Biochemist: The target is a cytochrome c from Sulfurimonas, or perhaps one domain of it.
Target sequence: MKKIILISVLLTISSSAYAKKIHYFSGQKEYLQQCRVCHGGSSVFVVNYTMKQWEDFMVNNGKDIGLRHINSNQYKAIQAEKKLKPYFETERYQKRLPYMNVFLKRFAKDSTNSPLKK
The binder is a nanobody, and this is where it begins.
Starting nanobody sequence: EVQLVESGGGLVQPGGSLRLSCAASGVTSDYYTMGWFRQAPGKGREFVATHNKPGSLGRTNYADSVKGRFTISRDNAGNSVYLQMNSLRAEDTAVYYCLFVYYRSPNDLREKSYWGQGTQVTVSS

The two are predicted to dock like this:
């Protein structure tokens, strides 16, 4: 006869740490999908800036940096060729920016997780 | 497998110039970024410049400390990148590493990174 003895369930996962890990994976994916075509690989461009510089670029929920992209000649050329709605004018950009910001700061040159330190 | 060969390092006086070259072989994709990083004695590795090869709209990026003095370029036919370094300063003394990052297609979220062996640049009177 098999008996199931009730043993305390061990829950060791911090919800905050787990959520932050998911956020940077989502942010990295967004960078690769939306930014890499112009800026290059995730471990190459992002490391040029500090965590503070990334935070400063993204003030005002990324609206200033978004307008700089929309008004750039390179972005306009890509949009004209592909006839696509500008990413930086989409709701996706606004929704995904918090995840991207977590990723960008993680890969920043002064982050303990920076590719430069590996 | 991708291999990177750096060349062009050496000893130069302040204000002088050097041109670094990085040749990539074994490349199987047109979707890549090539660039230069450097490491000075006792310091961490630092970004210098990159050249991204997406379509016809190549893009360059520079560290603030080298803007206006350094120029990254690539050849049209090959997988080589060059770093023209002008107005060199003592603080530019470092081992310079070529970095190559590629992916198979615009939709492939996987990337592969390769580092060269490094070439020494020494700026000293």
Where does it sit?

Structural biologist: On helices and loops around the target's R36-V37-C38-H39 stretch, part of the motif that holds heme in c-type cytochromes. The loop G40 to V44 follows, with F25 to L32 on one flank and Q74 to E81 on another. All three of the nanobody's CDR loops take part, as do framework residues such as F37. Numbers simply run along each chain, not by an antibody scheme. Nothing here is measured: the structures and the binding effects are all computational predictions.

Biochemist: The first candidate carries P54N in CDR2 and V101I, Y103Q and E111I in CDR3. What's the predicted binding outcome?

Structural biologist: A large reduction, so the starting design stays the reference. There, the binder's P54 packs against target V37, V101 against V44 and Y103 against R36. E111 does the most, with a salt bridge to R36 and hydrogen bonds to S42. The candidate has no reliable predicted placement. Isoleucine at 111 can't replace a negative charge facing R36, which may contribute, but four substitutions came together.

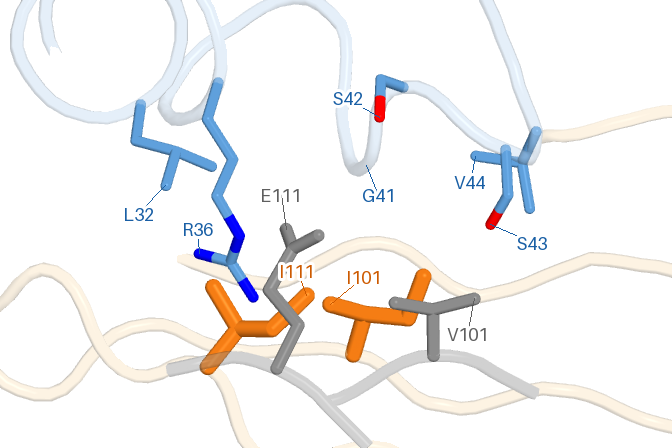
Close-up of E111I and V101I, with target residues L32, R36, G41, S42, S43 and V44; the old side chains are gray, the new ones orange and the target's residues blue. Only one of the repeated predictions is pictured each time, with dashes for its possible hydrogen bonds; the description keeps to bonds found in a majority of the models.

Biochemist: Next, K112Y alone, late in CDR3. Can it be regarded as beneficial for engagement of the target?

Structural biologist: Yes, it is predicted to be beneficial, and Y112 is carried forward. The contacts don't say why. Neither the lysine nor the tyrosine holds a steady contact with the target, and binder residues F37 and T50 even lose their packing on target V44.

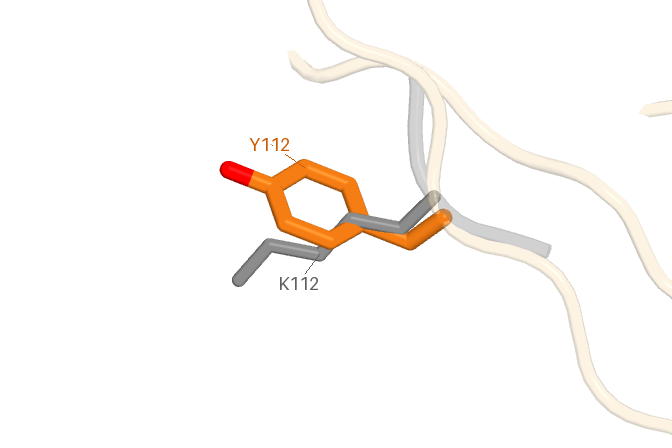
Close-up of K112Y, with no target residue close enough to be drawn.

Biochemist: Now P54E, in CDR2. Is it expected to keep, gain or lose binding?

Structural biologist: Likely to keep it, at about the level of the best design so far, which stays unchanged. The proline has no steady contact in that design, whereas E54 packs on the target's R36 and V37 and forms a salt bridge with R36. An acid suits an arginine, yet the binder's N52 loses its hydrogen bond to the backbone of C38, and N61 its packing on F45. The gains and losses may roughly cancel.

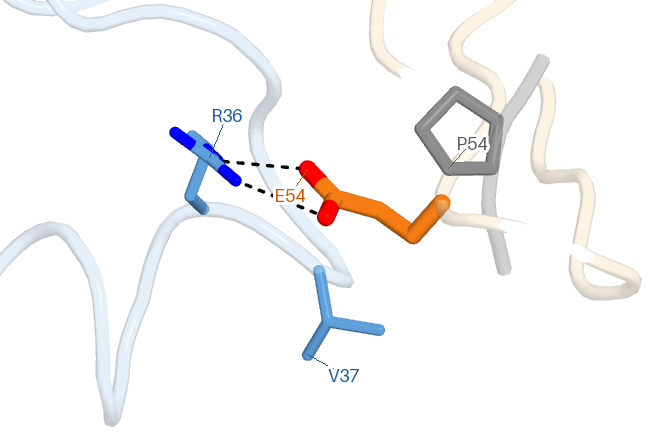
Close-up of P54E, with the old binder laid onto the new pose and target residues R36 and V37.

Biochemist: The next candidate combines T33E in CDR1, N52Q and S56L in CDR2, and Y103Q in CDR3. How does it compare with the best design so far?

Structural biologist: It is predicted to bind comparably, so none of the four is kept. E33 still packs on target V44 and adds G40 and a hydrogen bond to the backbone of G41. Q103 stays on R36 and adds a hydrogen bond. Against that, Q52 loses N52's hydrogen bonds to the backbone of V37 and C38, and binder E111 loses its salt bridge with R36. L56 packs on V37 but gives up a backbone hydrogen bond to Q74. The mixture may balance out.

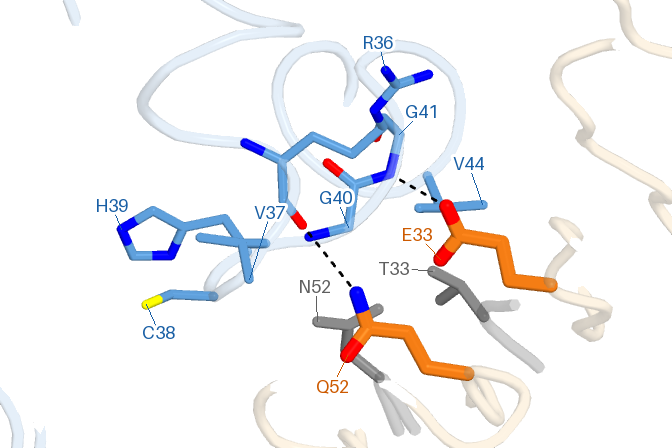
Close-up of N52Q and T33E, with target residues R36, V37, C38, H39, G40, G41 and V44.

Biochemist: Then R59K in CDR2, with V101T, P106V and R110F in CDR3. Does this make the binder stick better?

Structural biologist: No, it is predicted to make binding worse, and the substitutions are dropped. K59 still packs on target C38 and reaches H39 too. At 101, valine's packing on V44 shrinks to a slight touch with threonine, perhaps because threonine is more polar. Positions 106 and 110 make only marginal contact either way. The share of each substitution is unknown.

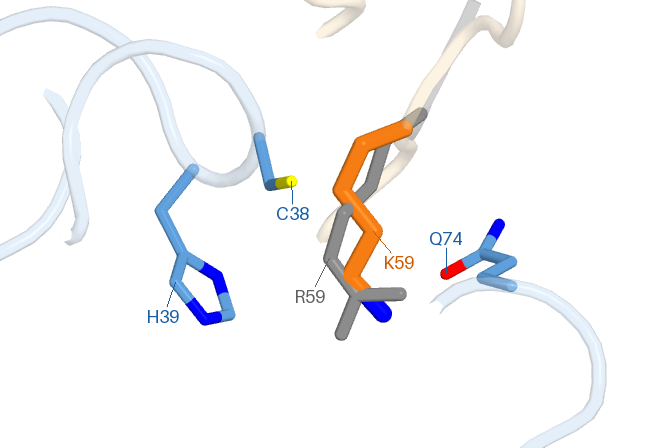
Close-up of R59K, with target residues C38, H39 and Q74.

Biochemist: Here's one with K53S, S56T and L57I in CDR2, plus L109P in CDR3. Good idea or bad idea for binding?

Structural biologist: Good idea: predicted affinity rises, and all four are carried forward. I57 now packs on the target's V37, C38, Q74 and I78, where L57 only grazed Q74. That added nonpolar contact may help. There are costs: T56 lacks S56's backbone hydrogen bond to Q74, and P109 touches its surroundings more lightly than L109, which packed on K29 and L32. Position 53 has no steady contact before or after, so the credit can't be divided.

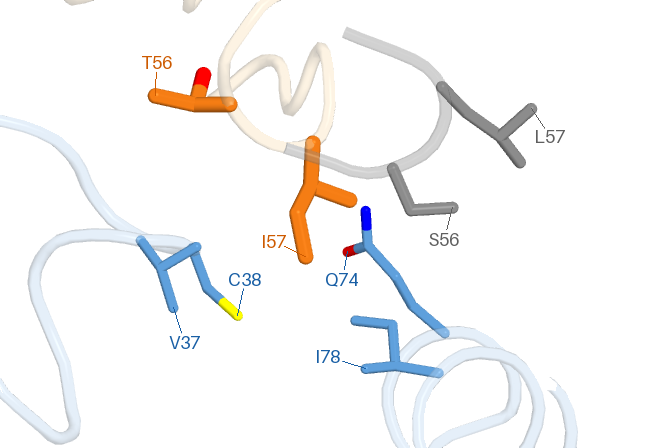
Close-up of L57I and S56T, with the old binder laid onto the new pose and target residues V37, C38, Q74 and I78.

Biochemist: Next, T33L in CDR1 with Y103E, N107L and E111L in CDR3. What's the predicted outcome?

Structural biologist: A large reduction, so the best design so far stands. In it, E111 has a salt bridge with target R36 and hydrogen bonds to S42 and S43, while Y103 packs on R36 and T33 on V44. The model can't place this candidate with any certainty. Leucine at 111 offers neither charge nor polarity to those partners, a likely handicap, though the other three may share the blame.

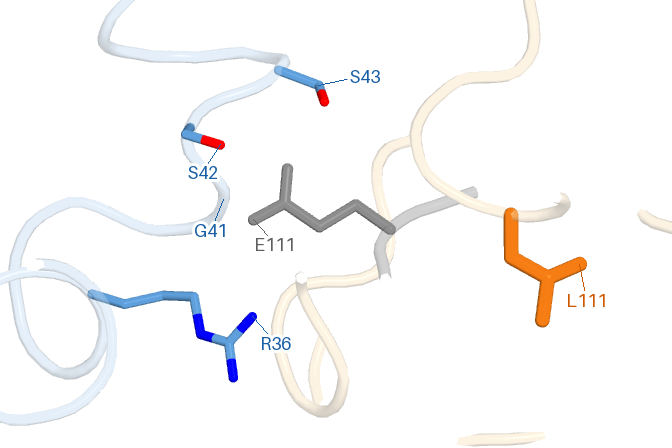
Close-up of E111L, with the variant laid onto the earlier design's pose and target residues R36, G41, S42 and S43.

Biochemist: T56G, a single substitution in CDR2. Is it beneficial?

Structural biologist: No, it is predicted to be detrimental, and T56 stays. Both residues make only slight contact with target V37, so the listed contacts explain little. Glycine has no side chain and is more flexible, which may cost the loop some order.

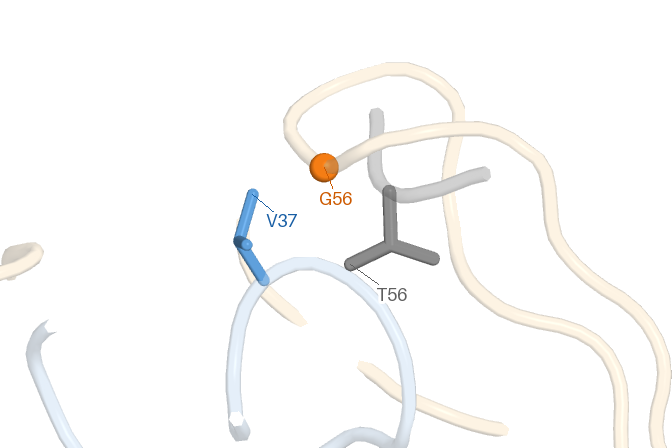
Close-up of T56G, with target residue V37.

Biochemist: Now four in CDR3: S105E, P106I, P109T and E111Q. Keep, gain or lose binding?

Structural biologist: Likely to lose it, and by a wide margin; nothing is carried forward. In the best design so far, the backbones of S105 and P106 hydrogen-bond to target R36, and E111 forms its salt bridge there. Glutamine resembles glutamate in size but has no charge for R36, which may matter. With no dependable pose and four changes at once, that remains a suspicion.

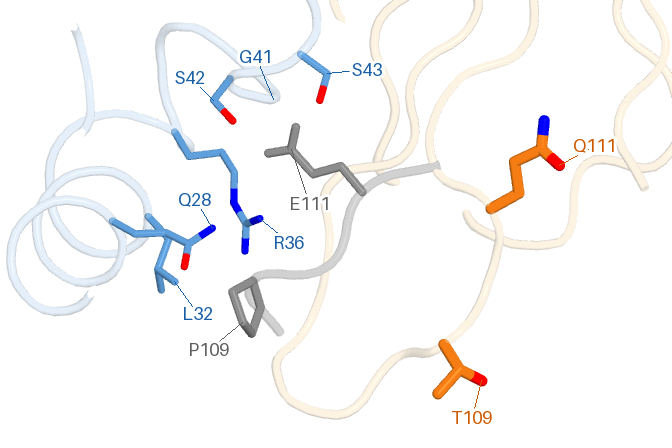
Close-up of E111Q and P109T, with the variant laid onto the earlier design's pose and target residues Q28, L32, R36, G41, S42 and S43.

Biochemist: T50N, on its own in CDR2. How does it compare with the best design so far?

Structural biologist: It is predicted to bind worse, so T50 stays. Threonine and asparagine both only brush target V44. Elsewhere, the binder's F37 loses its packing on L116, and I57 loses C38. Asparagine is the more polar residue, perhaps a poorer neighbor for a valine.

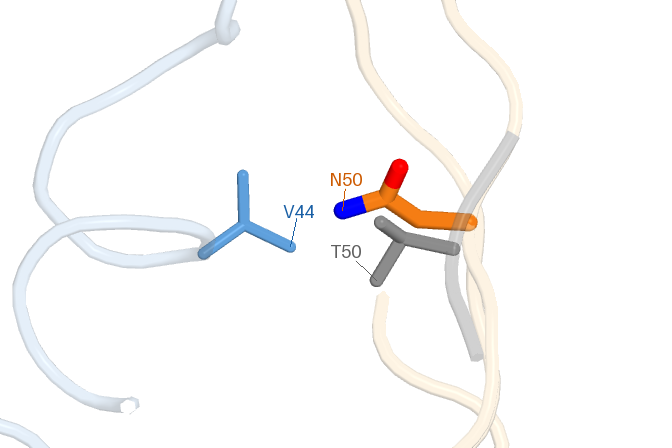
Close-up of T50N, with target residue V44.

Biochemist: L99V, also alone, in CDR3. Does it make the binder stick better?

Structural biologist: No, predicted binding becomes much worse, and L99 is retained. L99 packs on target V44. Valine is also nonpolar but smaller, so it may fill that spot less well. The modelled complex loses any trustworthy arrangement, and here one substitution alone accounts for it.

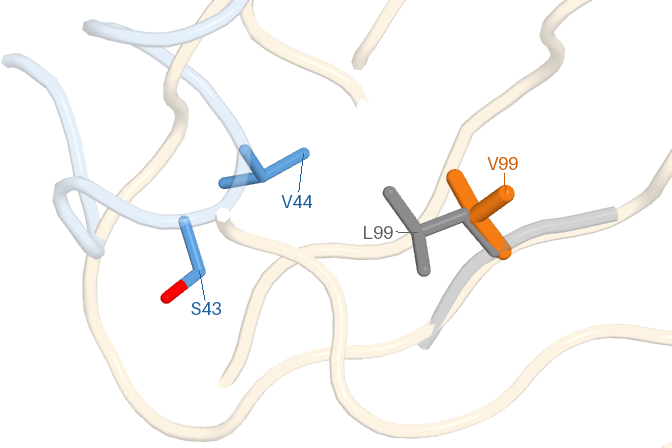
Close-up of L99V, with the variant laid onto the earlier design's pose and target residues S43 and V44.

Biochemist: Next, I57V and R59N in CDR2, with L99I and Y103V in CDR3. Good idea or bad?

Structural biologist: Good idea: binding is predicted to improve, and all four are carried forward. I99 keeps the packing on target V44, and isoleucine matches leucine in size. V103 leaves R36 and packs on L32, a nonpolar pairing that may suit it better. V57 gives up I57's packing but gains a backbone hydrogen bond to Q74, while N59 loses R59's bond to Q74. The whole pose shifts: Y31 now packs on R36, Y32's backbone hydrogen-bonds to R36, and T33 hydrogen-bonds to the backbone of G41. No single change can claim the gain.

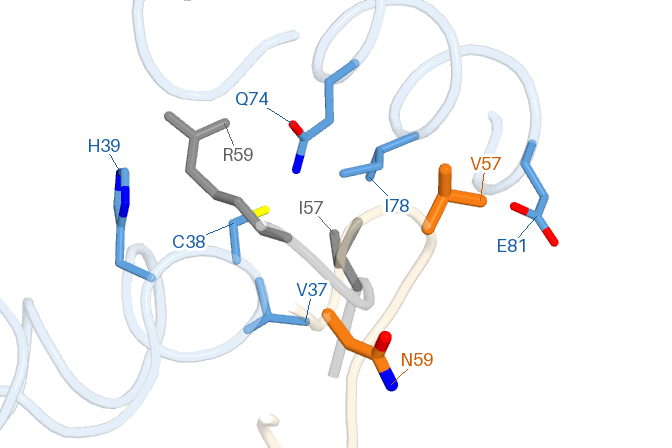
Close-up of I57V and R59N, with target residues V37, C38, H39, Q74, I78 and E81.

Biochemist: Then Y32W in CDR1, with V101T, P109D and E111K in CDR3. What's the predicted outcome?

Structural biologist: A large reduction, so the best design so far is unchanged. In its shifted pose, P109 packs on the target's F25, Q28, K29 and L32, and E111 hydrogen-bonds to S42 and S43. The candidate has no pose worth trusting. E111K swaps a negative charge for a positive one in a region that contains R36, a plausible source of repulsion, but the group can't be untangled.

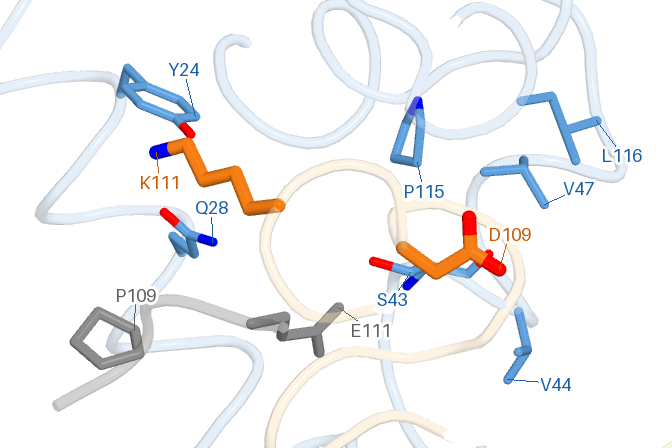
Close-up of E111K and P109D, with the variant laid onto the earlier design's pose and target residues Y24, Q28, S43, V44, V47, P115 and L116.

Biochemist: T28I in CDR1, N52P in CDR2, and P109L and E111D in CDR3. Is that beneficial?

Structural biologist: No, it is predicted to be strongly detrimental, and none is kept. N52's side chain hydrogen-bonds to target R36 and to the backbone of R36 and V37. Proline has no polar side chain to do that, a probable loss. Aspartate keeps the charge of E111 but is shorter. T28 had no steady contact. The pose is unreliable, so their shares stay open.

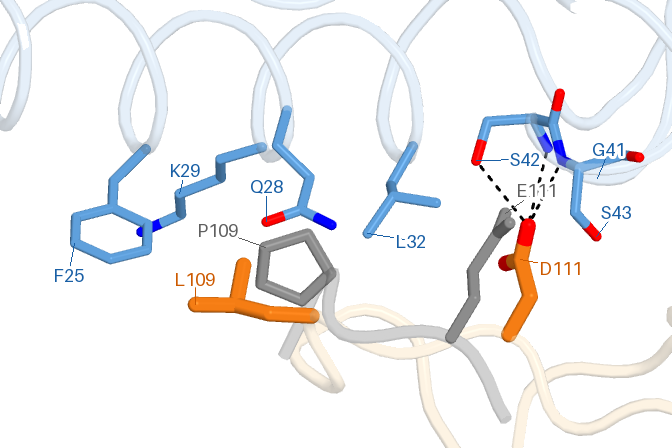
Close-up of E111D and P109L, with target residues F25, Q28, K29, L32, G41, S42 and S43.

Biochemist: P109T by itself, in CDR3. Keep, gain or lose binding?

Structural biologist: Likely to lose some, so P109 stays. The proline packs on target F25, Q28, K29 and L32, and its backbone hydrogen-bonds to Q28. T109 keeps only K29. Threonine is more polar, which may suit F25 and L32 less. Binder residues Y31 and Y32 also let go of R36, outweighing, it seems, new contacts such as V57 on I78.

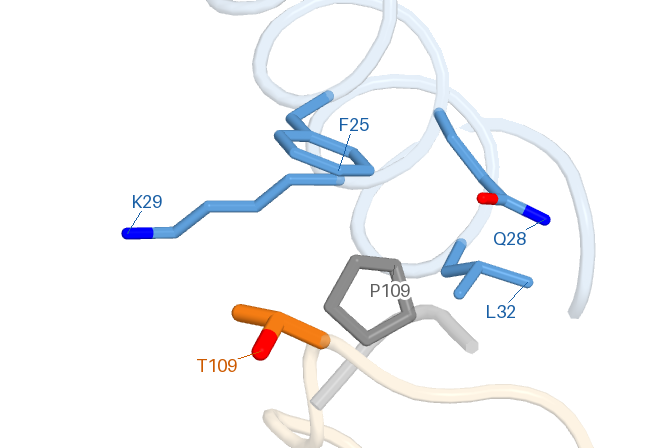
Close-up of P109T, with target residues F25, Q28, K29 and L32.

Biochemist: Now Y32E and T33P in CDR1, P54L in CDR2 and E111S in CDR3. How does it compare?

Structural biologist: It is predicted to bind far worse, and the reference holds. T33 loses the side chain that hydrogen-bonds to the backbone of target G41, and E111 gives way to a smaller, uncharged serine opposite S42 and S43. Either could hurt, but no believable pose emerges to show which does.

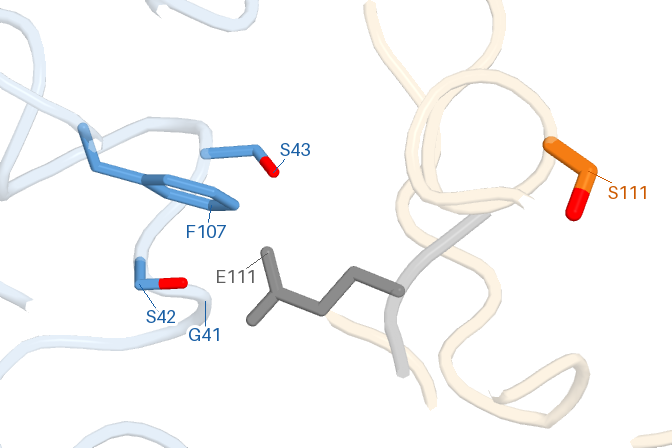
Close-up of E111S, with the variant laid onto the earlier design's pose and target residues G41, S42, S43 and F107.

Biochemist: And S53R and P54L in CDR2 with P109L and Y112K in CDR3: does binding improve?

Structural biologist: No, it is predicted to become much worse, so all four are dropped. L54 does gain packing on target V37 and C38, and N52 and N59 pick up hydrogen bonds to the backbone of C38. But L109 only grazes L32, and the pose moves: Y31 and Y32 leave R36, T33 leaves G41, and R53 lacks S53's backbone hydrogen bond to R36. Those losses probably outweigh the gains.

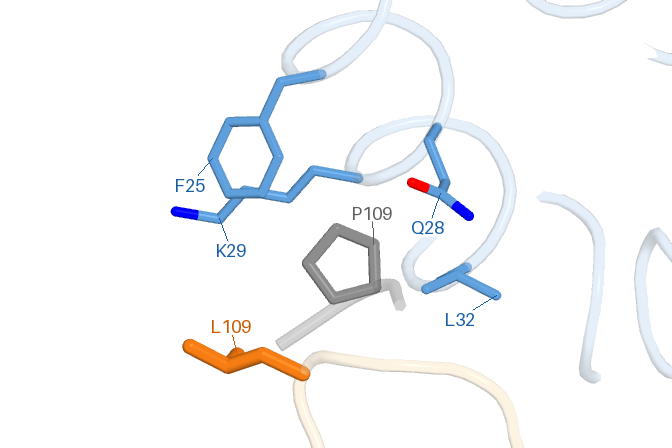
Close-up of P109L, with target residues F25, Q28, K29 and L32.

Biochemist: Which design leads overall?

Structural biologist: The one that took up I57V, R59N, L99I and Y103V, on top of K112Y, K53S, S56T and L109P. It is predicted to bind far better than the starting nanobody.
Best design sequence: EVQLVESGGGLVQPGGSLRLSCAASGVTSDYYTMGWFRQAPGKGREFVATHNSPGTVGNTNYADSVKGRFTISRDNAGNSVYLQMNSLRAEDTAVYYCIFVYVRSPNDPREYSYWGQGTQVTVSS

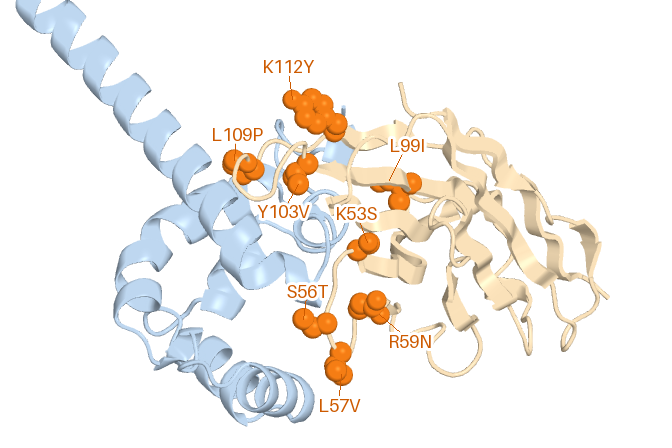
The whole final complex, with the target in pale blue, the binder in pale orange and the side chains that differ from the start as orange spheres.

Biochemist: So what does this target want from a binder?

Structural biologist: The predictions favor a large nonpolar side chain at binder position 99, facing target V44. Leucine and isoleucine both serve, while valine alone costs a great deal. At 109 they favor proline, against F25, Q28, K29 and L32; threonine alone is worse, and leucine or aspartate appears only in groups that fail badly.

At 111, keep glutamate near R36, S42 and S43. Every group that replaces it falls far behind, even with aspartate or glutamine, though it is never tested alone. At 52, asparagine reaches the backbone around R36 and V37; glutamine is tolerated in one mixed group, while proline sits in a failing one.

In CDR2, threonine is favored over glycine at 56 and over asparagine at 50, each tested singly. Isoleucine, then valine, at 57 arrives with improvements, but in company. Tyrosine beats lysine at 112 for reasons the contacts don't show.

Around R36, avoid adding positive charge. But an added acid is no sure win either: P54E gains a salt bridge and predicted binding merely holds. A new contact counts only if the rest of the interface stays in place.